The target is a lumazine-binding family protein from Leptospira, and the sequence used here may be a single domain of it.

Target sequence: MADLLSSTSDMDKAELQSLVAKFVKGGDEQNVEILDDVLHPDYRITFAFPGETKVTILNREVYLQMLRDKKLGGRKRDTTIEDISIRGNVAVVRAKLQSPVMRFNIFFSFINTGSGWKLISDLPFAEMIG

The binder is a 124-residue nanobody, which starts as: QVKLEESGGGSVQTGGSLRLTCAASGRTSSVFVMGWFRQAPGKEREFVSGISLAWPSKGYADSVKGRFTISRDNAKNTVDLQMNSLKPEDTAIYYCAASRSLFLSSSPETYNYWGQGTQVTVSS

The site combines hydrophobic residues on the target's strands, including Phe47, Leu58, Met102, Phe104 and Met128, with Met66 on a helix and a loop running through Lys70 to Arg77. All three of the nanobody's binding loops, the CDRs, reach it. Numbering is sequential along each chain and follows no antibody scheme.

All the structures and binding effects described here are computed, and none has been measured. Each round applies replacements chosen by a script to the best design so far, called the reference.

## Round 1: P56Q

Does P56Q, in CDR2, sacrifice binding strength?

Prediction: Yes, modelled strength drops, so the starting design remains the reference.

The binder's Pro56 rests against target Gly74 and Arg75, whereas glutamine keeps only Arg75. A salt bridge from binder Arg100 to target Glu52 also disappears. Proline restricts the backbone, so it may hold CDR2 in a shape that fits the target's loop.

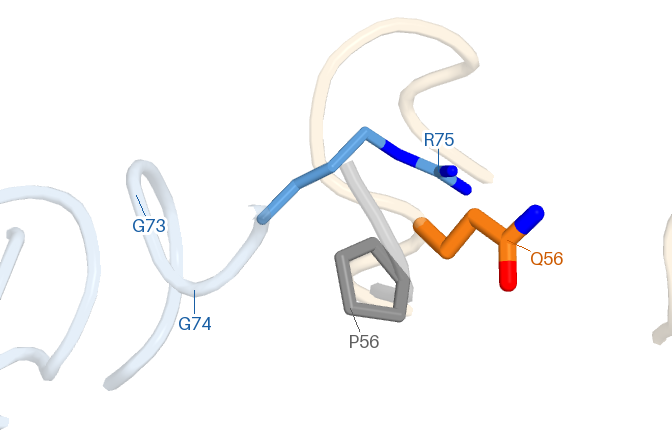
P56Q beside target Gly73, Gly74 and Arg75, with the old side chain in gray, the new one in orange and target residues in blue. In every panel, a dashed line is a polar contact in that particular model; a bond that most other predictions lack is treated as absent in the text.

## Round 2: S30Y

Can we tell whether S30Y, in CDR1, damages the interface?

Prediction: It is expected to benefit binding, and the variant becomes the reference.

The binder's Ser30 has no lasting contact, while tyrosine reaches target Pro50, Phe125 and Glu127. Its broad ring probably covers surface that serine is too small to reach. The gain comes even though binder Arg100 loses its contact and salt bridge with target Glu52.

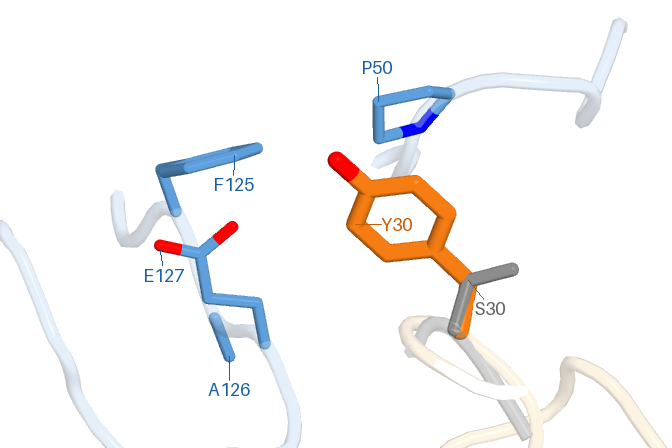
S30Y with target Pro50, Phe125, Ala126 and Glu127.

## Round 3: P56E

Might the P56E variant bind the target more poorly?

Prediction: Yes, poorer binding is expected, and proline stays.

Glutamate forms a salt bridge with target Arg75 but, like glutamine, gives up Gly74. Binder Tyr30 loses target Glu127, and binder Ser57 shifts its hydrogen bond from the backbone of target Lys70 to that of Lys71. Proline's shape seems to matter more here than a complementary charge.

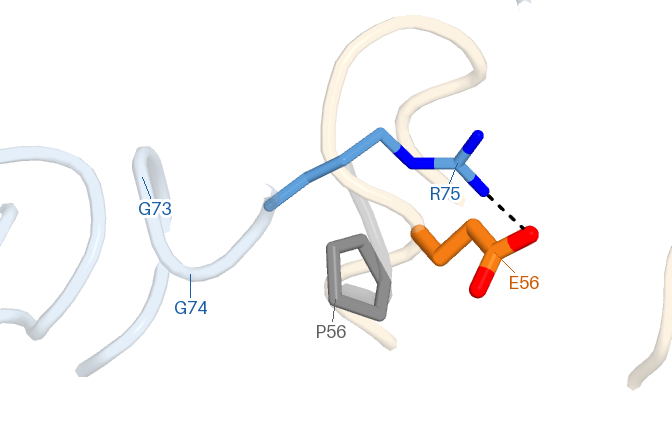
P56E next to target Gly73, Gly74 and Arg75.

## Round 4: Y30H

If Y30H were adopted, would it be worth keeping?

Prediction: Not especially; computed binding barely changes, and the reference keeps tyrosine.

Histidine retains target Pro50 and Phe125, trades Glu127 for Phe49, and hydrogen-bonds to the backbone of Ala126. Binder Trp55 also picks up target Arg77. The tie suggests that either flat ring can cover this patch.

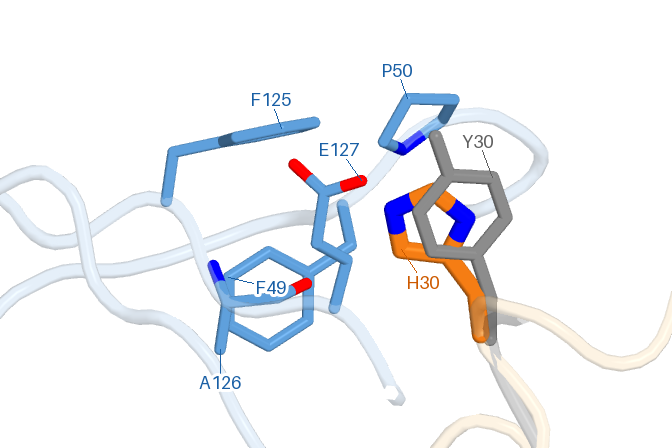
Y30H among target Phe49, Pro50, Phe125, Ala126 and Glu127.

## Round 5: S57A

Does S57A, in CDR2, cost binding strength?

Prediction: No, modelled strength is roughly preserved, and the reference is unchanged.

Binder Ser57 hydrogen-bonds to the backbone of target Lys70 and lies against Lys71. Alanine lacks the hydroxyl and only grazes them. That bond apparently adds little, perhaps because water can satisfy the same groups.

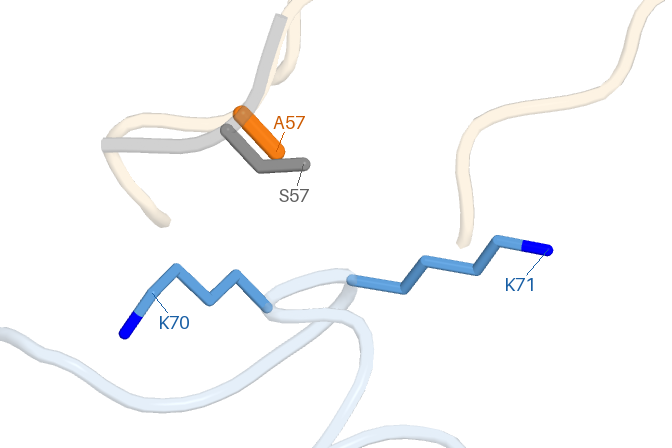
S57A near target Lys70 and Lys71.

## Round 6: L53F

Would L53F, also in CDR2, harm the interface?

Prediction: Yes, binding is expected to suffer, so leucine stays.

Both side chains meet target Met128, and the phenylalanine's backbone adds a hydrogen bond to target Arg75. Binder Trp55 and Arg100 gain contact with target Arg77 and Glu52 respectively. However, binder Ser57 loses its bond to target Lys70, and binder Leu102 leaves target Phe47. The bulkier ring may shift how the nanobody sits, though these mixed changes give no clear cause.

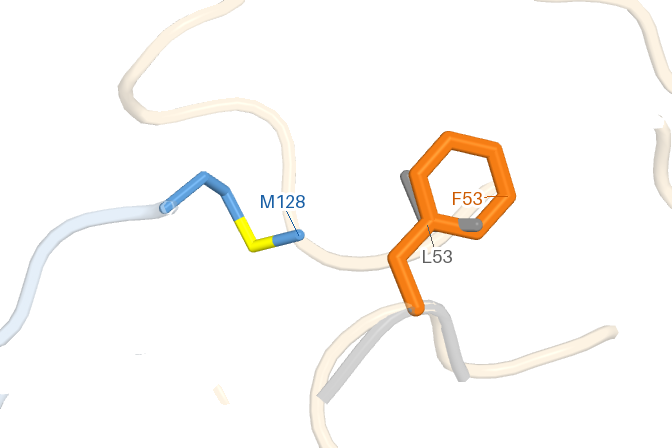
L53F and target Met128.

## Round 7: F103W

Should we expect F103W, in CDR3, to weaken binding?

Prediction: No; the variant is predicted to bind better and becomes the reference.

Binder Phe103 sits in a hydrophobic patch formed by target Phe47, Leu58, Met66 and Leu72. Tryptophan keeps all of these and extends to Thr56, so its larger ring probably fills the patch more completely. Binder Trp55 also gains contact with target Arg75 and Arg77.

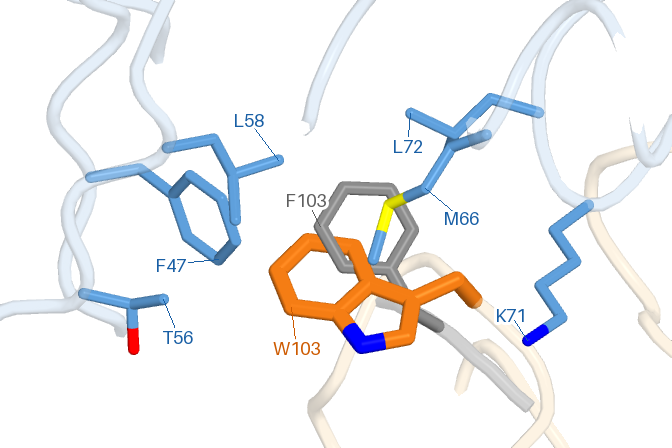
F103W with target Phe47, Thr56, Leu58, Met66, Lys71 and Leu72.

## Round 8: A54Y and P56A

Would A54Y and P56A, made together in CDR2, be worth keeping?

Prediction: No, computed binding declines sharply, and both are dropped.

In the reference, binder Ala54 touches target Met102 and hydrogen-bonds through its backbone to Arg75, while binder Pro56 lies along target Gly74 and Arg75. The variant cannot be placed reliably on the target, so its contacts are unknown. This round alone cannot assign the loss to either replacement.

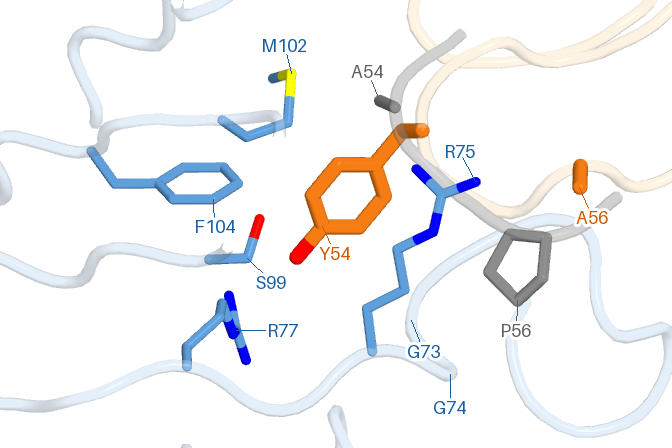
A54Y and P56A with target residues including Gly74, Arg75, Met102 and Phe104.

## Round 9: Y30G and L53E

Does pairing Y30G with L53E sacrifice binding strength?

Prediction: Yes, a great deal of predicted strength is lost, and the reference stands.

No trustworthy binding arrangement emerges, so only the old contacts can guide us. Glycine removes the ring that covers target Pro50, Phe125 and Glu127, and glutamate puts a charge where leucine meets the target's hydrophobic Met128. Either or both could be responsible.

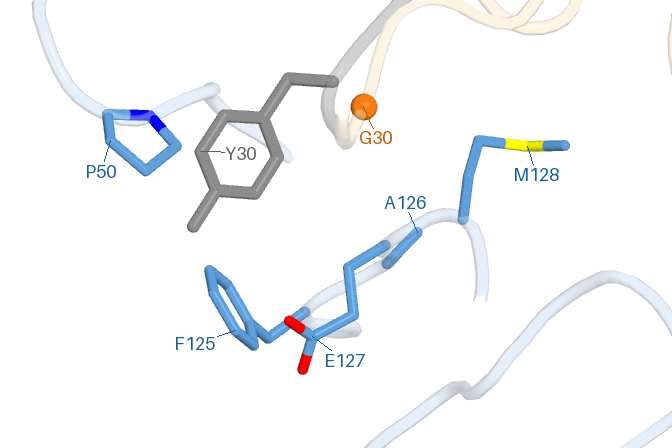
Y30G, with the variant laid onto the earlier design's pose, near target Pro50, Phe125, Ala126, Glu127 and Met128.

## Round 10: A54Y

Can we say whether A54Y alone damages the interface?

Prediction: Binding is expected to suffer badly, so alanine stays.

Again the nanobody's position is uncertain. The binder's Ala54 lies against target Met102 with its backbone bonded to Arg75, which probably leaves no room for tyrosine. This replacement is enough to produce a large loss like that of round 8, leaving the effect of P56A unknown.

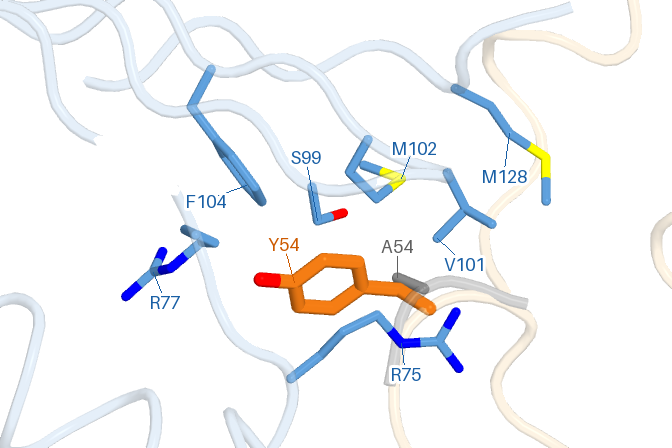
A54Y with target residues including Arg75, Arg77, Met102 and Phe104.

## Round 11: F32Y

Might F32Y, in CDR1, make for poorer binding?

Prediction: Yes, far poorer binding is expected, and phenylalanine stays.

Binder Phe32 nestles among target Phe49, Met102, Ala126, Glu127 and Met128. Tyrosine adds a hydrogen bond to the Ala126 backbone but loses Glu127. Binder Tyr30 also loses target Glu127, and binder Trp55 loses target Arg75. These changes look modest for so large a drop; one possibility is that accommodating the hydroxyl disturbs a snug, largely nonpolar fit.

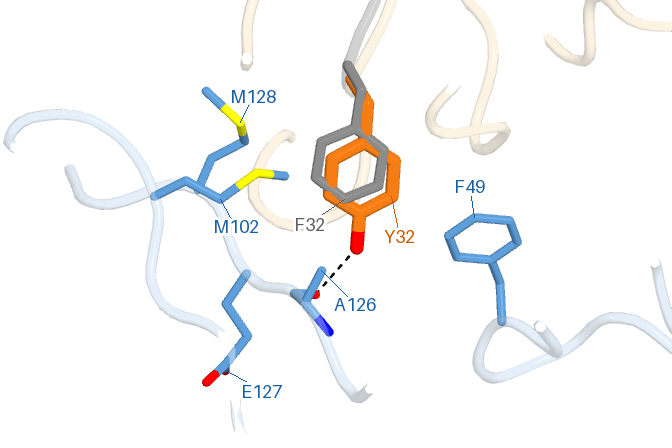
F32Y among target Phe49, Met102, Ala126, Glu127 and Met128.

## Round 12: F32M and L102M

If F32M and L102M were adopted together, would they earn their place?

Prediction: No, computed binding falls steeply, and neither is kept.

At binder position 32, methionine holds on to target Phe49, Met102 and Ala126 but loses Glu127 and Met128. At binder position 102, in CDR3, it keeps target Phe47 and loses Phe49. Given round 11, the loss of phenylalanine's fit is a plausible cause, but the two effects are not separated.

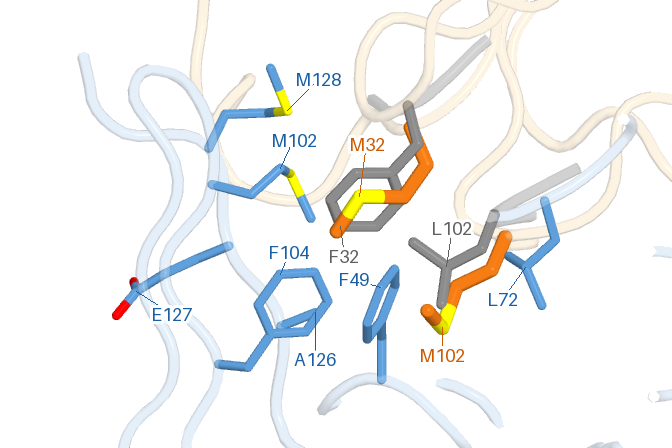
F32M and L102M with target residues including Phe49, Met102, Ala126, Glu127 and Met128.

## Round 13: S57N and L102V

Do S57N and L102V together give up binding strength?

Prediction: No, modelled strength improves, and both enter the reference.

Binder Ser57 bonds to the backbone of target Lys70, whereas asparagine leans on Lys70 and bonds to the Gly73 backbone. The smaller valine at binder position 102 keeps target Phe47 and releases Phe49. Binder Leu104 now settles against target Lys71, with a hydrogen bond between their backbones. A closer fit to this target loop may explain the gain, though neither replacement can be credited alone.

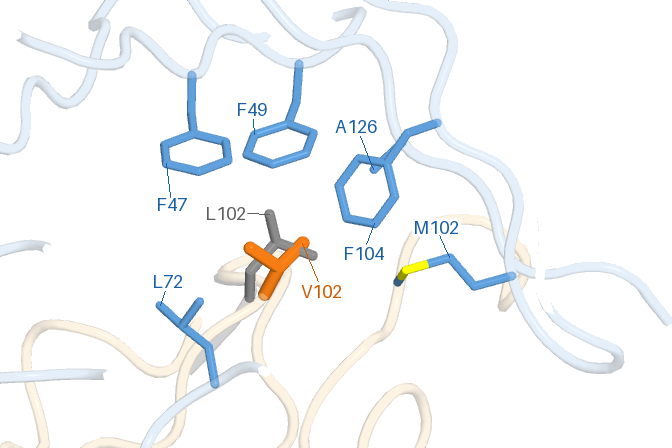
L102V with target Phe47, Phe49, Leu72, Met102, Phe104 and Ala126.

## Round 14: S101A and S106D

Would S101A and S106D, both in CDR3, damage the interface?

Prediction: No, they are expected to benefit binding, and both join the reference.

Neither binder serine has a stable contact with the target. Afterwards, binder Ala101 just brushes target Phe49, and binder Asp106 still has no steady partner. The contacts do not explain this gain.

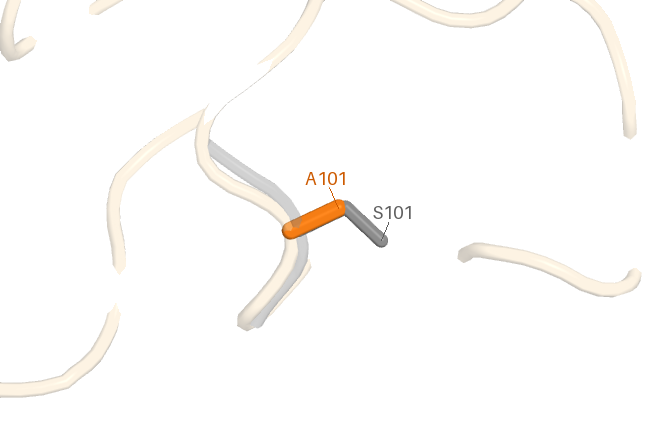
S101A, with no target residue close enough to be drawn.

## Round 15: V31I

Might V31I, in CDR1, leave the nanobody binding more poorly?

Prediction: No; predicted binding is similar, and valine stays.

Both side chains only skim target Met128, so isoleucine's extra carbon probably has little to engage.

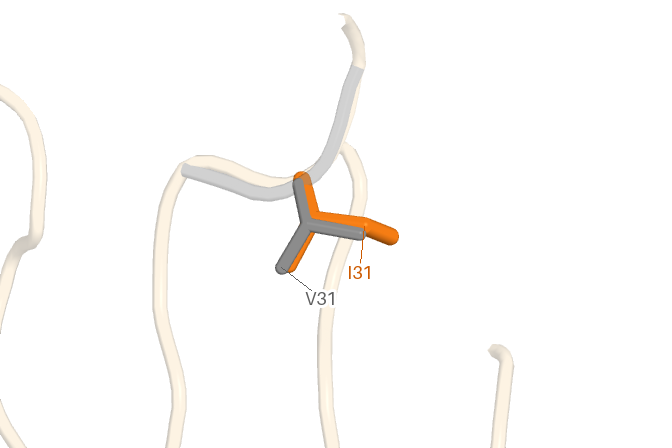
V31I, with no target residue near enough to appear.

## What this target wants

The best design is the one from round 14, carrying S30Y, S57N, S101A, L102V, F103W and S106D. It is predicted to bind far better than the starting nanobody, and its interface is modelled with confidence.

Final sequence: QVKLEESGGGSVQTGGSLRLTCAASGRTSYVFVMGWFRQAPGKEREFVSGISLAWPNKGYADSVKGRFTISRDNAKNTVDLQMNSLKPEDTAIYYCAASRAVWLSDSPETYNYWGQGTQVTVSS

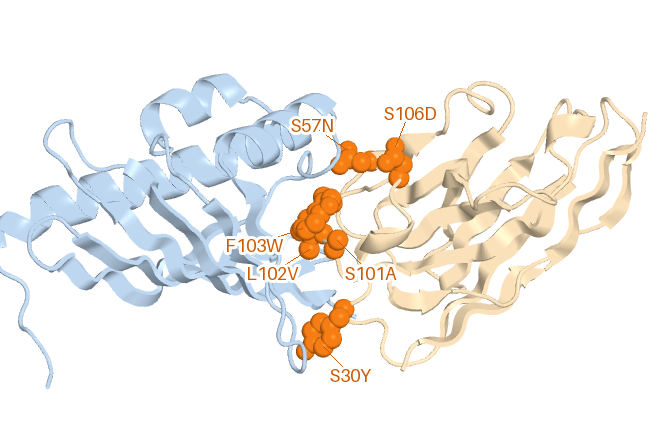
The whole final complex, with the target in pale blue, the binder in pale orange and the side chains that differ from the start as orange spheres.

The predictions favor aromatic side chains on the target's hydrophobic patches. At binder position 103, tryptophan does better than phenylalanine against target Phe47, Leu58, Met66 and Leu72. Binder position 30 suits tyrosine or histidine beside target Phe125. Binder position 32 is more exacting and favors phenylalanine, with even an added hydroxyl proving costly.

In CDR2, they favor Leu53 against target Met128, a small Ala54 and a rigid Pro56. Binder Trp55 lies along the target's loop and binder Ser29 pairs its backbone with target Met128, though neither is varied here. The binder's Asn57 and Val102 are supported only as a pair, as are its Ala101 and Asp106.

The predictions argue against aromatic bulk at binder positions 53 and 54, and against long polar side chains at 56. They also caution against judging a replacement by a new hydrogen bond or salt bridge: P56E, L53F and F32Y each add one, and each is predicted to bind worse.